User: The target is acyl carrier protein from Pseudomonas: MNLAPNFPEDLAMQQLLQLLHEEIGLPEHKTLRLETAINLDLDCDGAEANQLMEALEQGFAVDLNDYDAYRYFQPPVFDVFLKNRAKGRGDKLPLTIGMLYLAIKAQRWDTQTLENL
The starting antibody Fv, with heavy (HC) and light (LC) chains each numbered sequentially: VH: EVQLQESGPSLVKPSQTLSLTCSVTGDSNTSKKLSWIRKFPGNKLEYMGYIHGERDTYYHPSLKSRISITRDTSKNQYYLQLNSVTTEDTATYYCARRPGEYWGQGTSVTVSS VL: DIVLTQSPATLSVTPGDSVSLSCRASQSINFFLHWYQQKSHESPRLLIKYRRILESGIPSRFSGSGSGTDFTLSINSVETEDFGMYFCQQSVQSPYTFGGGTKLEIK

This is the structural model for those sequences.
Amino acid sequence: MNLAPNFPEDLAMQQLLQLLHEEIGLPEHKTLRLETAINLDLDCDGAEANQLMEALEQGFAVDLNDYDAYRYFQPPVFDVFLKNRAKGRGDKLPLTIGMLYLAIKAQRWDTQTLENL
Amino acid sequence: EVQLQESGPSLVKPSQTLSLTCSVTGDSNTSKKLSWIRKFPGNKLEYMGYIHGERDTYYHPSLKSRISITRDTSKNQYYLQLNSVTTEDTATYYCARRPGEYWGQGTSVTVSS
Amino acid sequence: DIVLTQSPATLSVTPGDSVSLSCRASQSINFFLHWYQQKSHESPRLLIKYRRILESGIPSRFSGSGSGTDFTLSINSVETEDFGMYFCQQSVQSPYTFGGGTKLEIK
Repeated sequence: MNLAPNFPEDLAMQQLLQLLHEEIGLPEHKTLRLETAINLDLDCDGAEANQLMEALEQGFAVDLNDYDAYRYFQPPVFDVFLKNRAKGRGDKLPLTIGMLYLAIKAQRWDTQTLENL
Repeated sequence: EVQLQESGPSLVKPSQTLSLTCSVTGDSNTSKKLSWIRKFPGNKLEYMGYIHGERDTYYHPSLKSRISITRDTSKNQYYLQLNSVTTEDTATYYCARRPGEYWGQGTSVTVSS
Repeated sequence: DIVLTQSPATLSVTPGDSVSLSCRASQSINFFLHWYQQKSHESPRLLIKYRRILESGIPSRFSGSGSGTDFTLSINSVETEDFGMYFCQQSVQSPYTFGGGTKLEIK
């Protein structure tokens, strides 16, 4: 895979890219950018994202109390039917590689900060 | 429910090509990671390789010169081809799929004259 | 290549005992360590991913710990269905490798 020149070269980014590669697959022939959205550009769905975010929390020790998956992914059909109607009625917001990296560095997901990069 | 089933010959002669098929049912979402793992006599496991979506592939370096992992999305089937086998390729071969961690039942292959 | 050394090779226990299985990596693998179980005549089953995340459907008596090079799979109060082979596997770099396994057997 090819990385845009502005990617951090530290261990955290290397491990994040390895985690992304393992959980959602990274395309060999696309240039990845910090603005690349895993949900919009890489076909990561809600089930794959749940596993990825669990690994982010446990492996990188990121506090996910402020993380709301429904901002980025459609809820399961069962949840939509019963109690957890989708919060977004339009397009989902991008969940970017840059957001994931900054959450790792901060050890915390802060939705307002991450969505205003 | 997702189900995986390996199929192929149970006996292959040395120097021949081993060809196995993994058939996937119960899932219309076909761009996931499918791996081949084998278990040797003596309970040693080897991660042989995978194909992930758009022919992103990984092969164990010791196998790279003789292994091929491919798929046919119209049939929801995945294929393992191992050329120039020896008796050391005698093993049980498994296919496994992520996410959700589904495994086939395994197929026993003996390489013998 | 990253070598994963599992110990002991065989562990004999009585149901109800609590046990720990060791996996040691030849170099740091951070948290990219996974545990599999394989019972006789069955396919491998993922128990724990990324050091300590329990896979869906795995009983809570299983847990994982460790970091870097030293990892432990713990089973609190072993049940009769727990006997079989246990393997660790690293996914930090190619070639992806398994440990040699620990056999958990009835005493």

Advisor: All structures and outcomes here are computed predictions, with no laboratory measurement behind them.

User: HC Arg98 forms salt bridges with target Glu22 and Glu23, and LC Phe31 rests on target Gly59 and Phe60. Would changing HC arginine 98 to histidine and LC phenylalanine 31 to threonine make predicted binding worse or better?

Advisor: Much worse, with no reliable pose. Histidine is mostly uncharged and threonine is small, so both charge pairing and packing probably suffer.

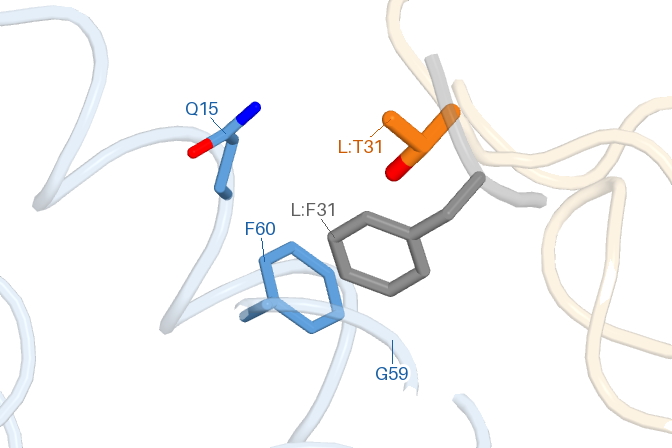
LC phenylalanine 31 to threonine near target Gln15, Gly59 and Phe60, with the old side chain gray, the new orange and the target blue. Throughout, dashed lines are the polar contacts of just the one model drawn; the description keeps to bonds found in a majority of the models.

User: Next come HC asparagine 29 to leucine and LC asparagine 30 to aspartate, arginine 52 to histidine and isoleucine 53 to valine. Respectively, the originals graze target Asp45, hydrogen-bond to Gln15, hydrogen-bond to Gln58, and pack against Glu54, Ala55 and Gln58. Tell me how the prediction compares.

Advisor: It is far worse, and the placement is uncertain. The shorter LC His52 and Val53 may fall short of the target helix.

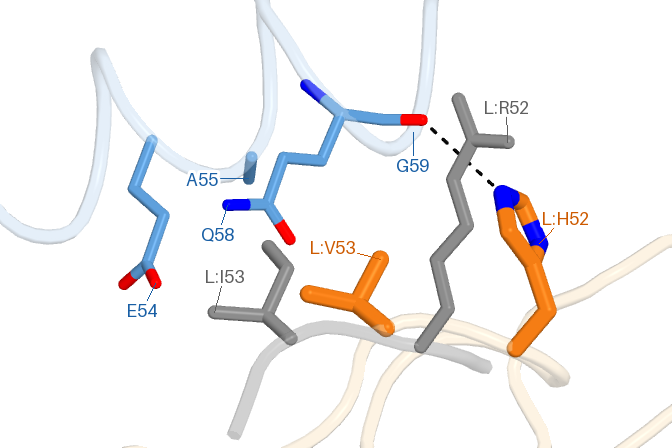
LC isoleucine 53 to valine and arginine 52 to histidine near target Glu54, Ala55 and Gln58.

User: Take HC glycine 100 to tyrosine with LC phenylalanine 31 to serine, lysine 49 to arginine and tyrosine 50 to aspartate. The originals respectively brush target Gln51, cover Gly59 and Phe60, pair with Glu54, and lie on Leu19 and Ala55 while hydrogen-bonding to Glu22 and Glu23. Is modelled binding tighter or looser?

Advisor: Far looser, without a dependable pose. One suspect is LC Asp50, which trades a ring for negative charge beside two target glutamates.

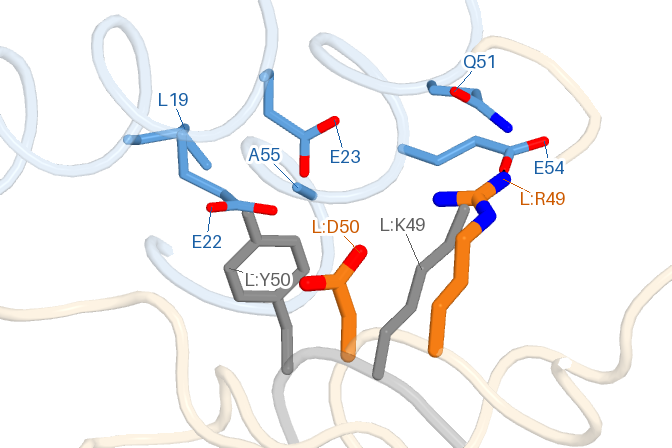
LC tyrosine 50 to aspartate and lysine 49 to arginine near target Glu22, Glu23 and Glu54.

User: LC Phe32 packs against target Gln15, Gln18 and Leu19, while LC Tyr96 skims Gln18 and His21. If we swap LC phenylalanine 32 to tryptophan, arginine 52 to glutamate, isoleucine 53 to phenylalanine and tyrosine 96 to glycine, does the predicted hold change?

Advisor: Yes, it weakens greatly, leaving no trustworthy pose. Larger rings may crowd the interface, and glutamate adds negative charge near an acidic surface.

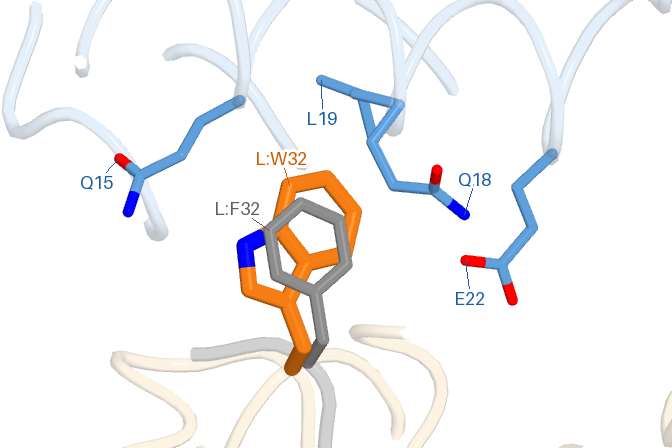
LC phenylalanine 32 to tryptophan, overlaid on the earlier pose, near target Gln15, Gln18 and Leu19.

User: What would LC tyrosine 50 to arginine, arginine 52 to glutamine, isoleucine 53 to arginine and tyrosine 96 to glycine do to predicted binding? The first three originals span target Leu19, Glu22, Glu23, Glu54, Ala55 and Gln58.

Advisor: Make it much worse, with no settled pose. Positive charge apparently cannot make up for the packing and hydrogen bonds given up.

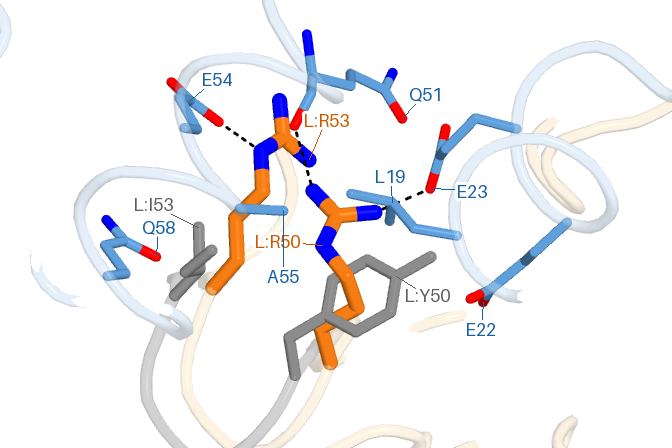
LC tyrosine 50 and isoleucine 53, each to arginine, near target Leu19, Glu23 and Ala55.

User: Tell me the prediction for LC phenylalanine 32 to isoleucine and valine 92 to isoleucine. The ring covers target Gln15, Gln18 and Leu19; the valine only grazes Gln18.

Advisor: Far worse, with the pose unresolved. Both positions remain hydrophobic, so shape probably matters, perhaps the flat face of LC Phe32.

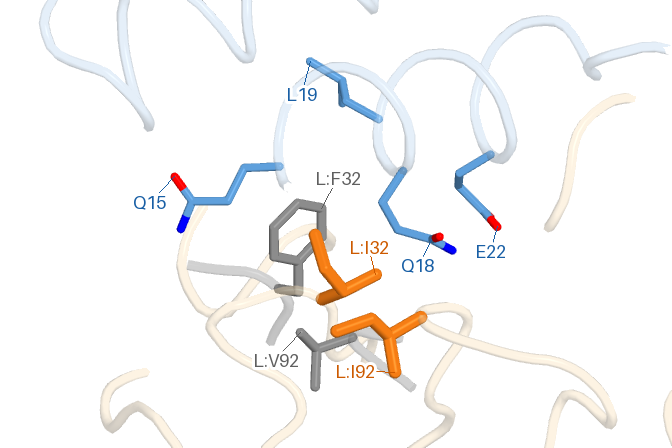
LC phenylalanine 32 and valine 92, each to isoleucine, near target Gln15, Gln18 and Leu19.

User: Consider HC tyrosine 50 to methionine and arginine 98 to asparagine, with LC phenylalanine 32 to histidine and arginine 51 to threonine. HC Tyr50 hydrogen-bonds to target His21, HC Arg98 pairs with Glu22 and Glu23, and LC Arg51 brushes Gln58. Tighter or looser in the model?

Advisor: Much looser. LC His32 touches target Leu19 and hydrogen-bonds to Glu22, but the other three make no lasting contact. Hydrogen bonds gained elsewhere apparently cannot offset the lost salt bridges and packing.

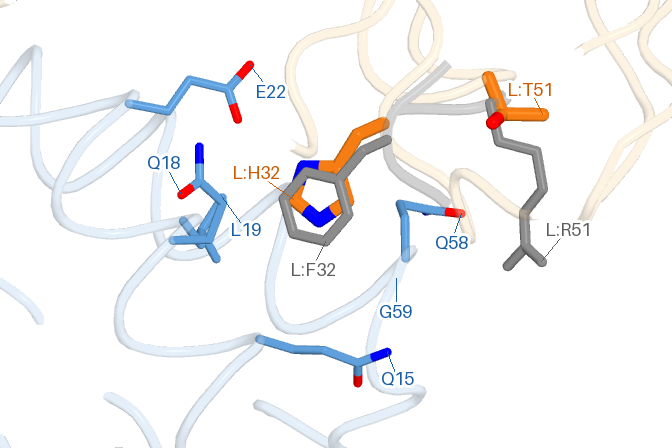
LC phenylalanine 32 to histidine and arginine 51 to threonine near target Leu19, Glu22 and Gln58.

User: HC Lys33 lightly touches target Glu22, and LC Lys49 pairs with Glu54. If each lysine goes to leucine, does the modelled hold differ?

Advisor: Yes, it drops sharply, and no clear pose emerges. Removing two positive charges probably weakens attraction to this acidic face.

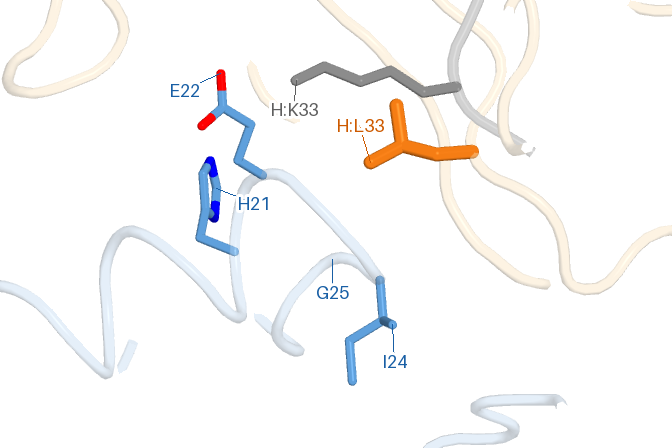
HC lysine 33 to leucine near target His21 and Glu22.

User: Would HC lysine 33 to tyrosine and arginine 98 to aspartate help or hurt predicted binding? Both originals face target Glu22, and the arginine also reaches Glu23.

Advisor: They hurt greatly, leaving the placement uncertain. Aspartate likely turns attraction to those glutamates into repulsion.

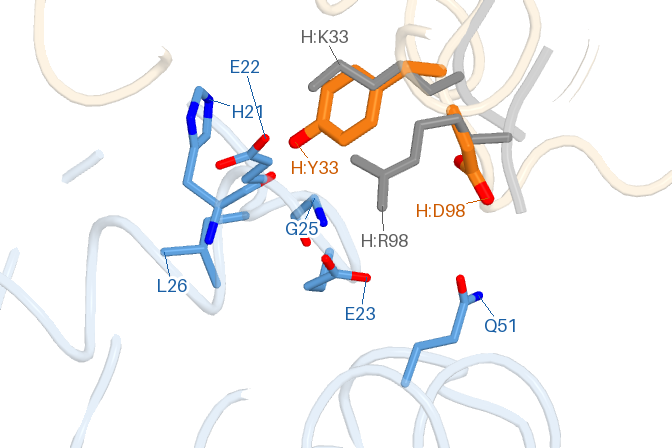
HC lysine 33 to tyrosine and arginine 98 to aspartate, overlaid on the earlier pose, near target Glu22 and Glu23.

User: HC Asn29 grazes target Asp45, and HC Lys32 pairs with Asp45 and Glu48. Tell me the prediction for HC asparagine 29 to glutamine and lysine 32 to arginine.

Advisor: Better, so this becomes the working design. HC Gln29 still grazes target Asp45, HC Arg32 pairs only with Asp45, and some LC packing disappears. The contacts don't explain the gain.

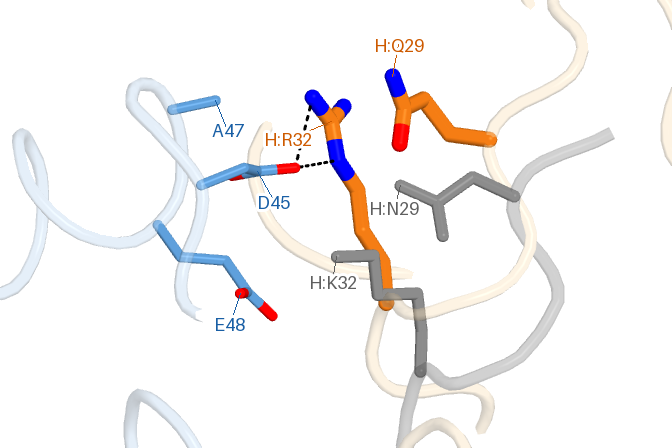
HC lysine 32 to arginine and asparagine 29 to glutamine near target Asp45 and Glu48.

User: HC Gly53 has no regular contact; LC Ser91 hydrogen-bonds to target Glu22 and, through its backbone, Gln18. With HC glycine 53 to glutamine and LC serine 91 to threonine, is predicted binding tighter or looser than the working design's?

Advisor: Looser. HC Gln53 finds no partner, and LC Thr91 keeps the backbone bond but only packs against target Glu22. Despite gains elsewhere, HC Arg32 loses its salt bridge, so the additions may disturb the fit.

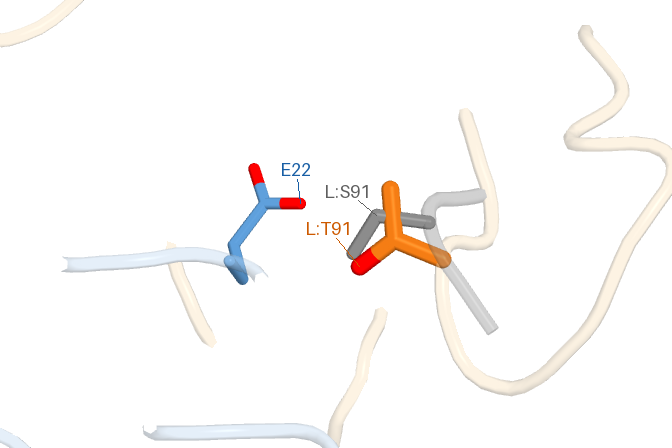
LC serine 91 to threonine beside target Glu22.

User: Suppose we swap HC glutamine 29 to serine and LC arginine 51 to aspartate, arginine 52 to alanine and serine 91 to threonine. The LC arginines respectively skim target Gly59 and bond to Gln58's backbone. Does the computed hold change?

Advisor: Yes, it falls steeply, with no reliable pose. Losing two arginines and adding an acid probably suits this negative surface poorly.

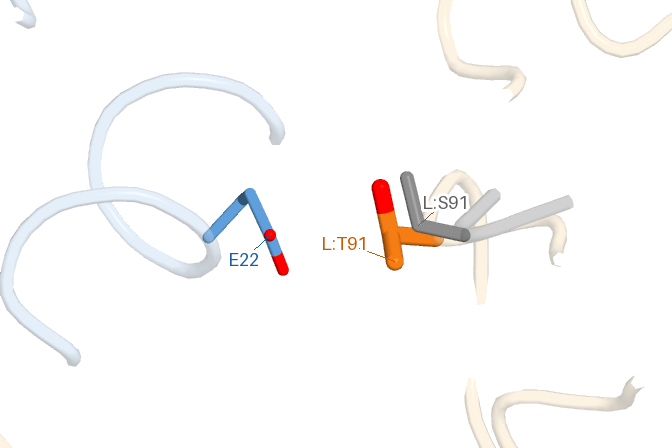
LC serine 91 to threonine next to target Glu22.

User: HC Pro99 packs against target Ala47, Glu48 and Gln51, and LC Glu55 brushes Gln51. Would HC proline 99 to leucine and LC glutamate 55 to glutamine make predicted binding worse or better?

Advisor: Better, and both edits join the working design. The pose shifts: HC Leu99 grazes target Glu22 and Glu23, and LC Gln55 makes no steady contact. HC Gln29 gains hydrogen bonds to target Glu48 and Asp43's backbone, while HC Arg32 releases Asp45. A freer loop or one less negative charge could be responsible.

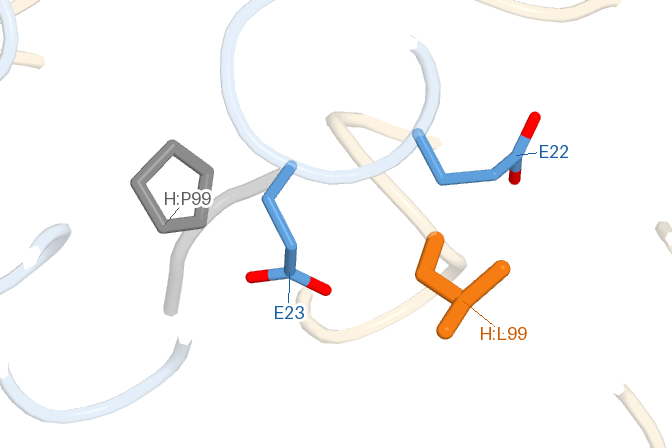
HC proline 99 to leucine near target Glu22 and Glu23, with the old binder overlaid on the new pose.

User: LC Lys49 now binds target Glu23 and Gln51, and LC Phe31 covers Gly59 and Phe60. Tell me the prediction for LC phenylalanine 31 to leucine and lysine 49 to arginine.

Advisor: Far worse. LC Arg49 pairs with both target Glu23 and Glu54, but LC Leu31 keeps only Phe60. The pose moves and HC Gln29 loses its bonds to target Asp43 and Glu48, which may outweigh the extra salt bridge.

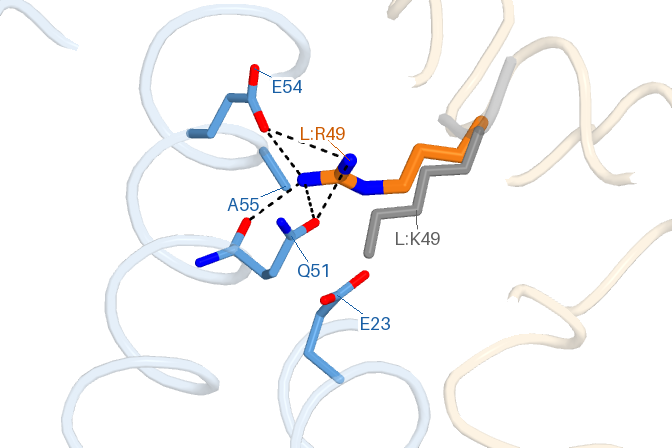
LC lysine 49 to arginine near target Glu23, Gln51 and Glu54.

User: Next are HC arginine 32 to glycine and LC tyrosine 50 to phenylalanine, serine 91 to leucine and tyrosine 96 to asparagine. The originals respectively bond to target Ile24, Asp43 and Glu48; Glu23; Gln18; and Gln18 and Glu22. Tighter or looser in the model?

Advisor: Much looser, without a dependable pose. Stripping a charge and three hydroxyls probably dismantles much of the polar network.

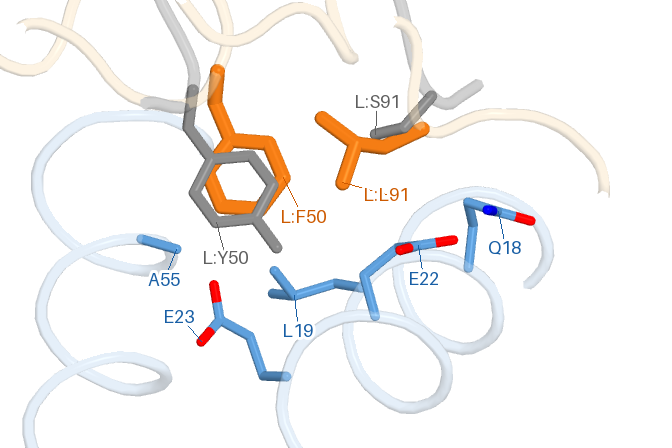
LC tyrosine 50 to phenylalanine and serine 91 to leucine near target Gln18, Glu22 and Glu23.

User: What if we swap HC lysine 33 to arginine and arginine 55 to glycine, plus LC asparagine 30 to tyrosine and valine 92 to serine? The originals respectively pair with target Glu22, lack steady contact, hydrogen-bond to Gln15 and graze Gln18. Does the predicted hold change?

Advisor: Yes, it strengthens, giving a new working design. HC Arg33 keeps the salt bridge, packs against target Glu22 and bonds to His21's backbone. LC Tyr30 lies on target Leu11 and Gln15, while the other two contacts change little. Arginine's extra hydrogen-bond donors and tyrosine's broad ring plausibly help, though neither is tested alone.

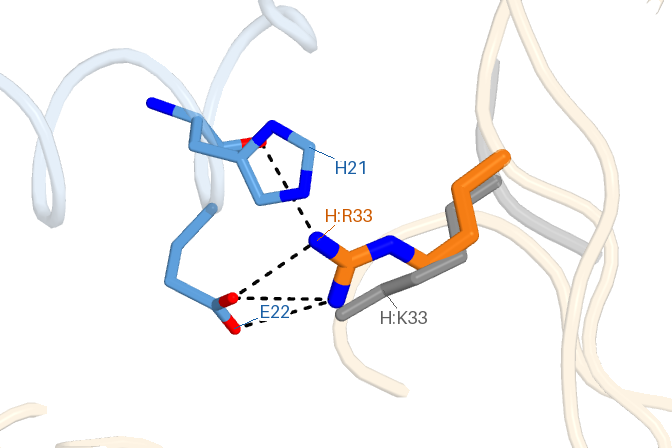
HC lysine 33 to arginine near target His21 and Glu22.

User: HC Thr57 skims target Glu28, and LC Phe32 still covers Gln15, Gln18 and Leu19. Would HC threonine 57 to tyrosine and LC phenylalanine 32 to glycine improve or worsen predicted binding?

Advisor: Worsen it greatly. HC Tyr57 still only skims target Glu28, while LC Gly32 loses contact, probably leaving a gap over the helix.

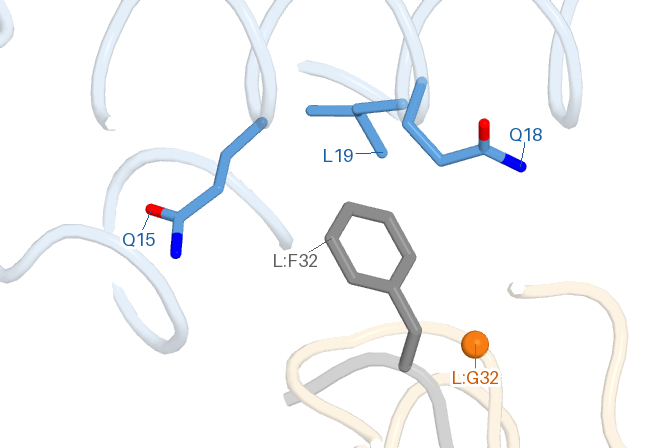
LC phenylalanine 32 to glycine near target Gln15, Gln18 and Leu19.

User: Tell me the prediction for HC glutamine 29 to methionine with LC phenylalanine 31 to tyrosine, phenylalanine 32 to leucine and tyrosine 50 to arginine. The glutamine hydrogen-bonds to target Asp45 and Glu48; the rings cover Gly59, Phe60, Leu19 and nearby residues.

Advisor: Far worse, with no clear pose. Methionine cannot donate those hydrogen bonds, and losing two rings likely spoils the packing around target Leu19.

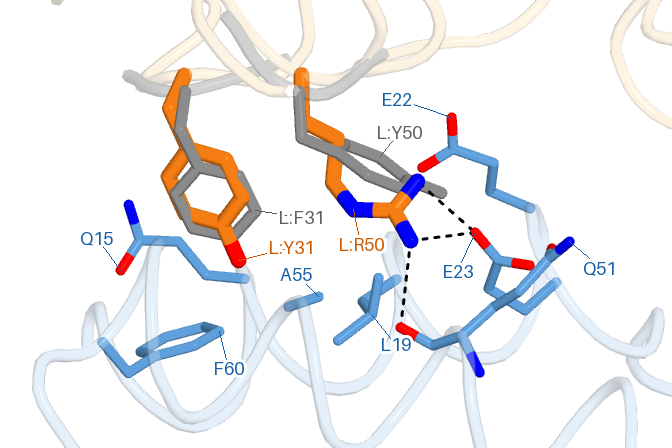
LC tyrosine 50 to arginine and phenylalanine 31 to tyrosine near target Leu19, Glu23 and Phe60.

User: Which design is best overall?

Advisor: The working design, carrying HC Gln29, Arg32, Arg33, Gly55 and Leu99 with LC Tyr30, Gln55 and Ser92. It is predicted to bind far better than the start, with a confidently modelled interface.

Its sequence is: VH: EVQLQESGPSLVKPSQTLSLTCSVTGDSQTSRRLSWIRKFPGNKLEYMGYIHGEGDTYYHPSLKSRISITRDTSKNQYYLQLNSVTTEDTATYYCARRLGEYWGQGTSVTVSS VL: DIVLTQSPATLSVTPGDSVSLSCRASQSIYFFLHWYQQKSHESPRLLIKYRRILQSGIPSRFSGSGSGTDFTLSINSVETEDFGMYFCQQSSQSPYTFGGGTKLEIK

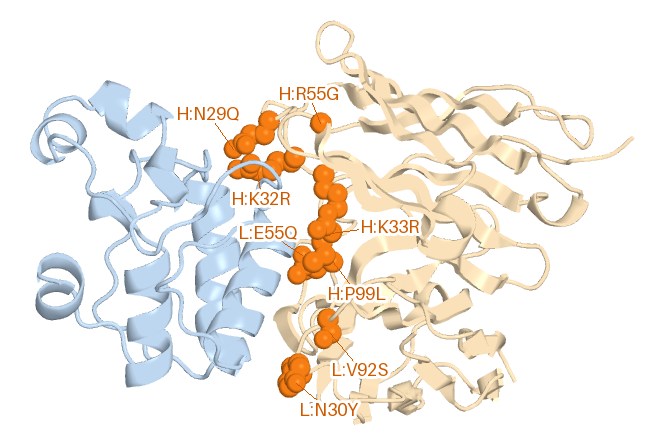
The final complex, with the target pale blue, the binder pale orange and the changed side chains as orange spheres.

User: What does this target want from a binder?

Advisor: The predictions favor positive charges and hydrogen-bond donors facing its acids: HC Arg32 and Arg98 at target Glu48, HC Arg33 at Glu22, HC Gln29 at Asp45 and Glu48, and LC Lys49 at Glu23. They favor hydroxyls too, with LC Ser91 and Tyr96 at target Glu22, LC Tyr50 at Glu23 and HC Tyr50 at His21.

Flat rings suit the target's helices: LC Tyr30 on Leu11 and Gln15, LC Phe32 and Tyr50 around Leu19, and LC Phe31 on Gly59 and Phe60. LC Arg51, Arg52 and Ile53 add hydrogen bonds and packing around target Gln58.

The predictions disfavor adding acids, removing the positive charges that face target acids, and replacing LC Phe31, Phe32 or Tyr50, even with similar residues. Every variant combines edits, so each position's individual importance remains an inference.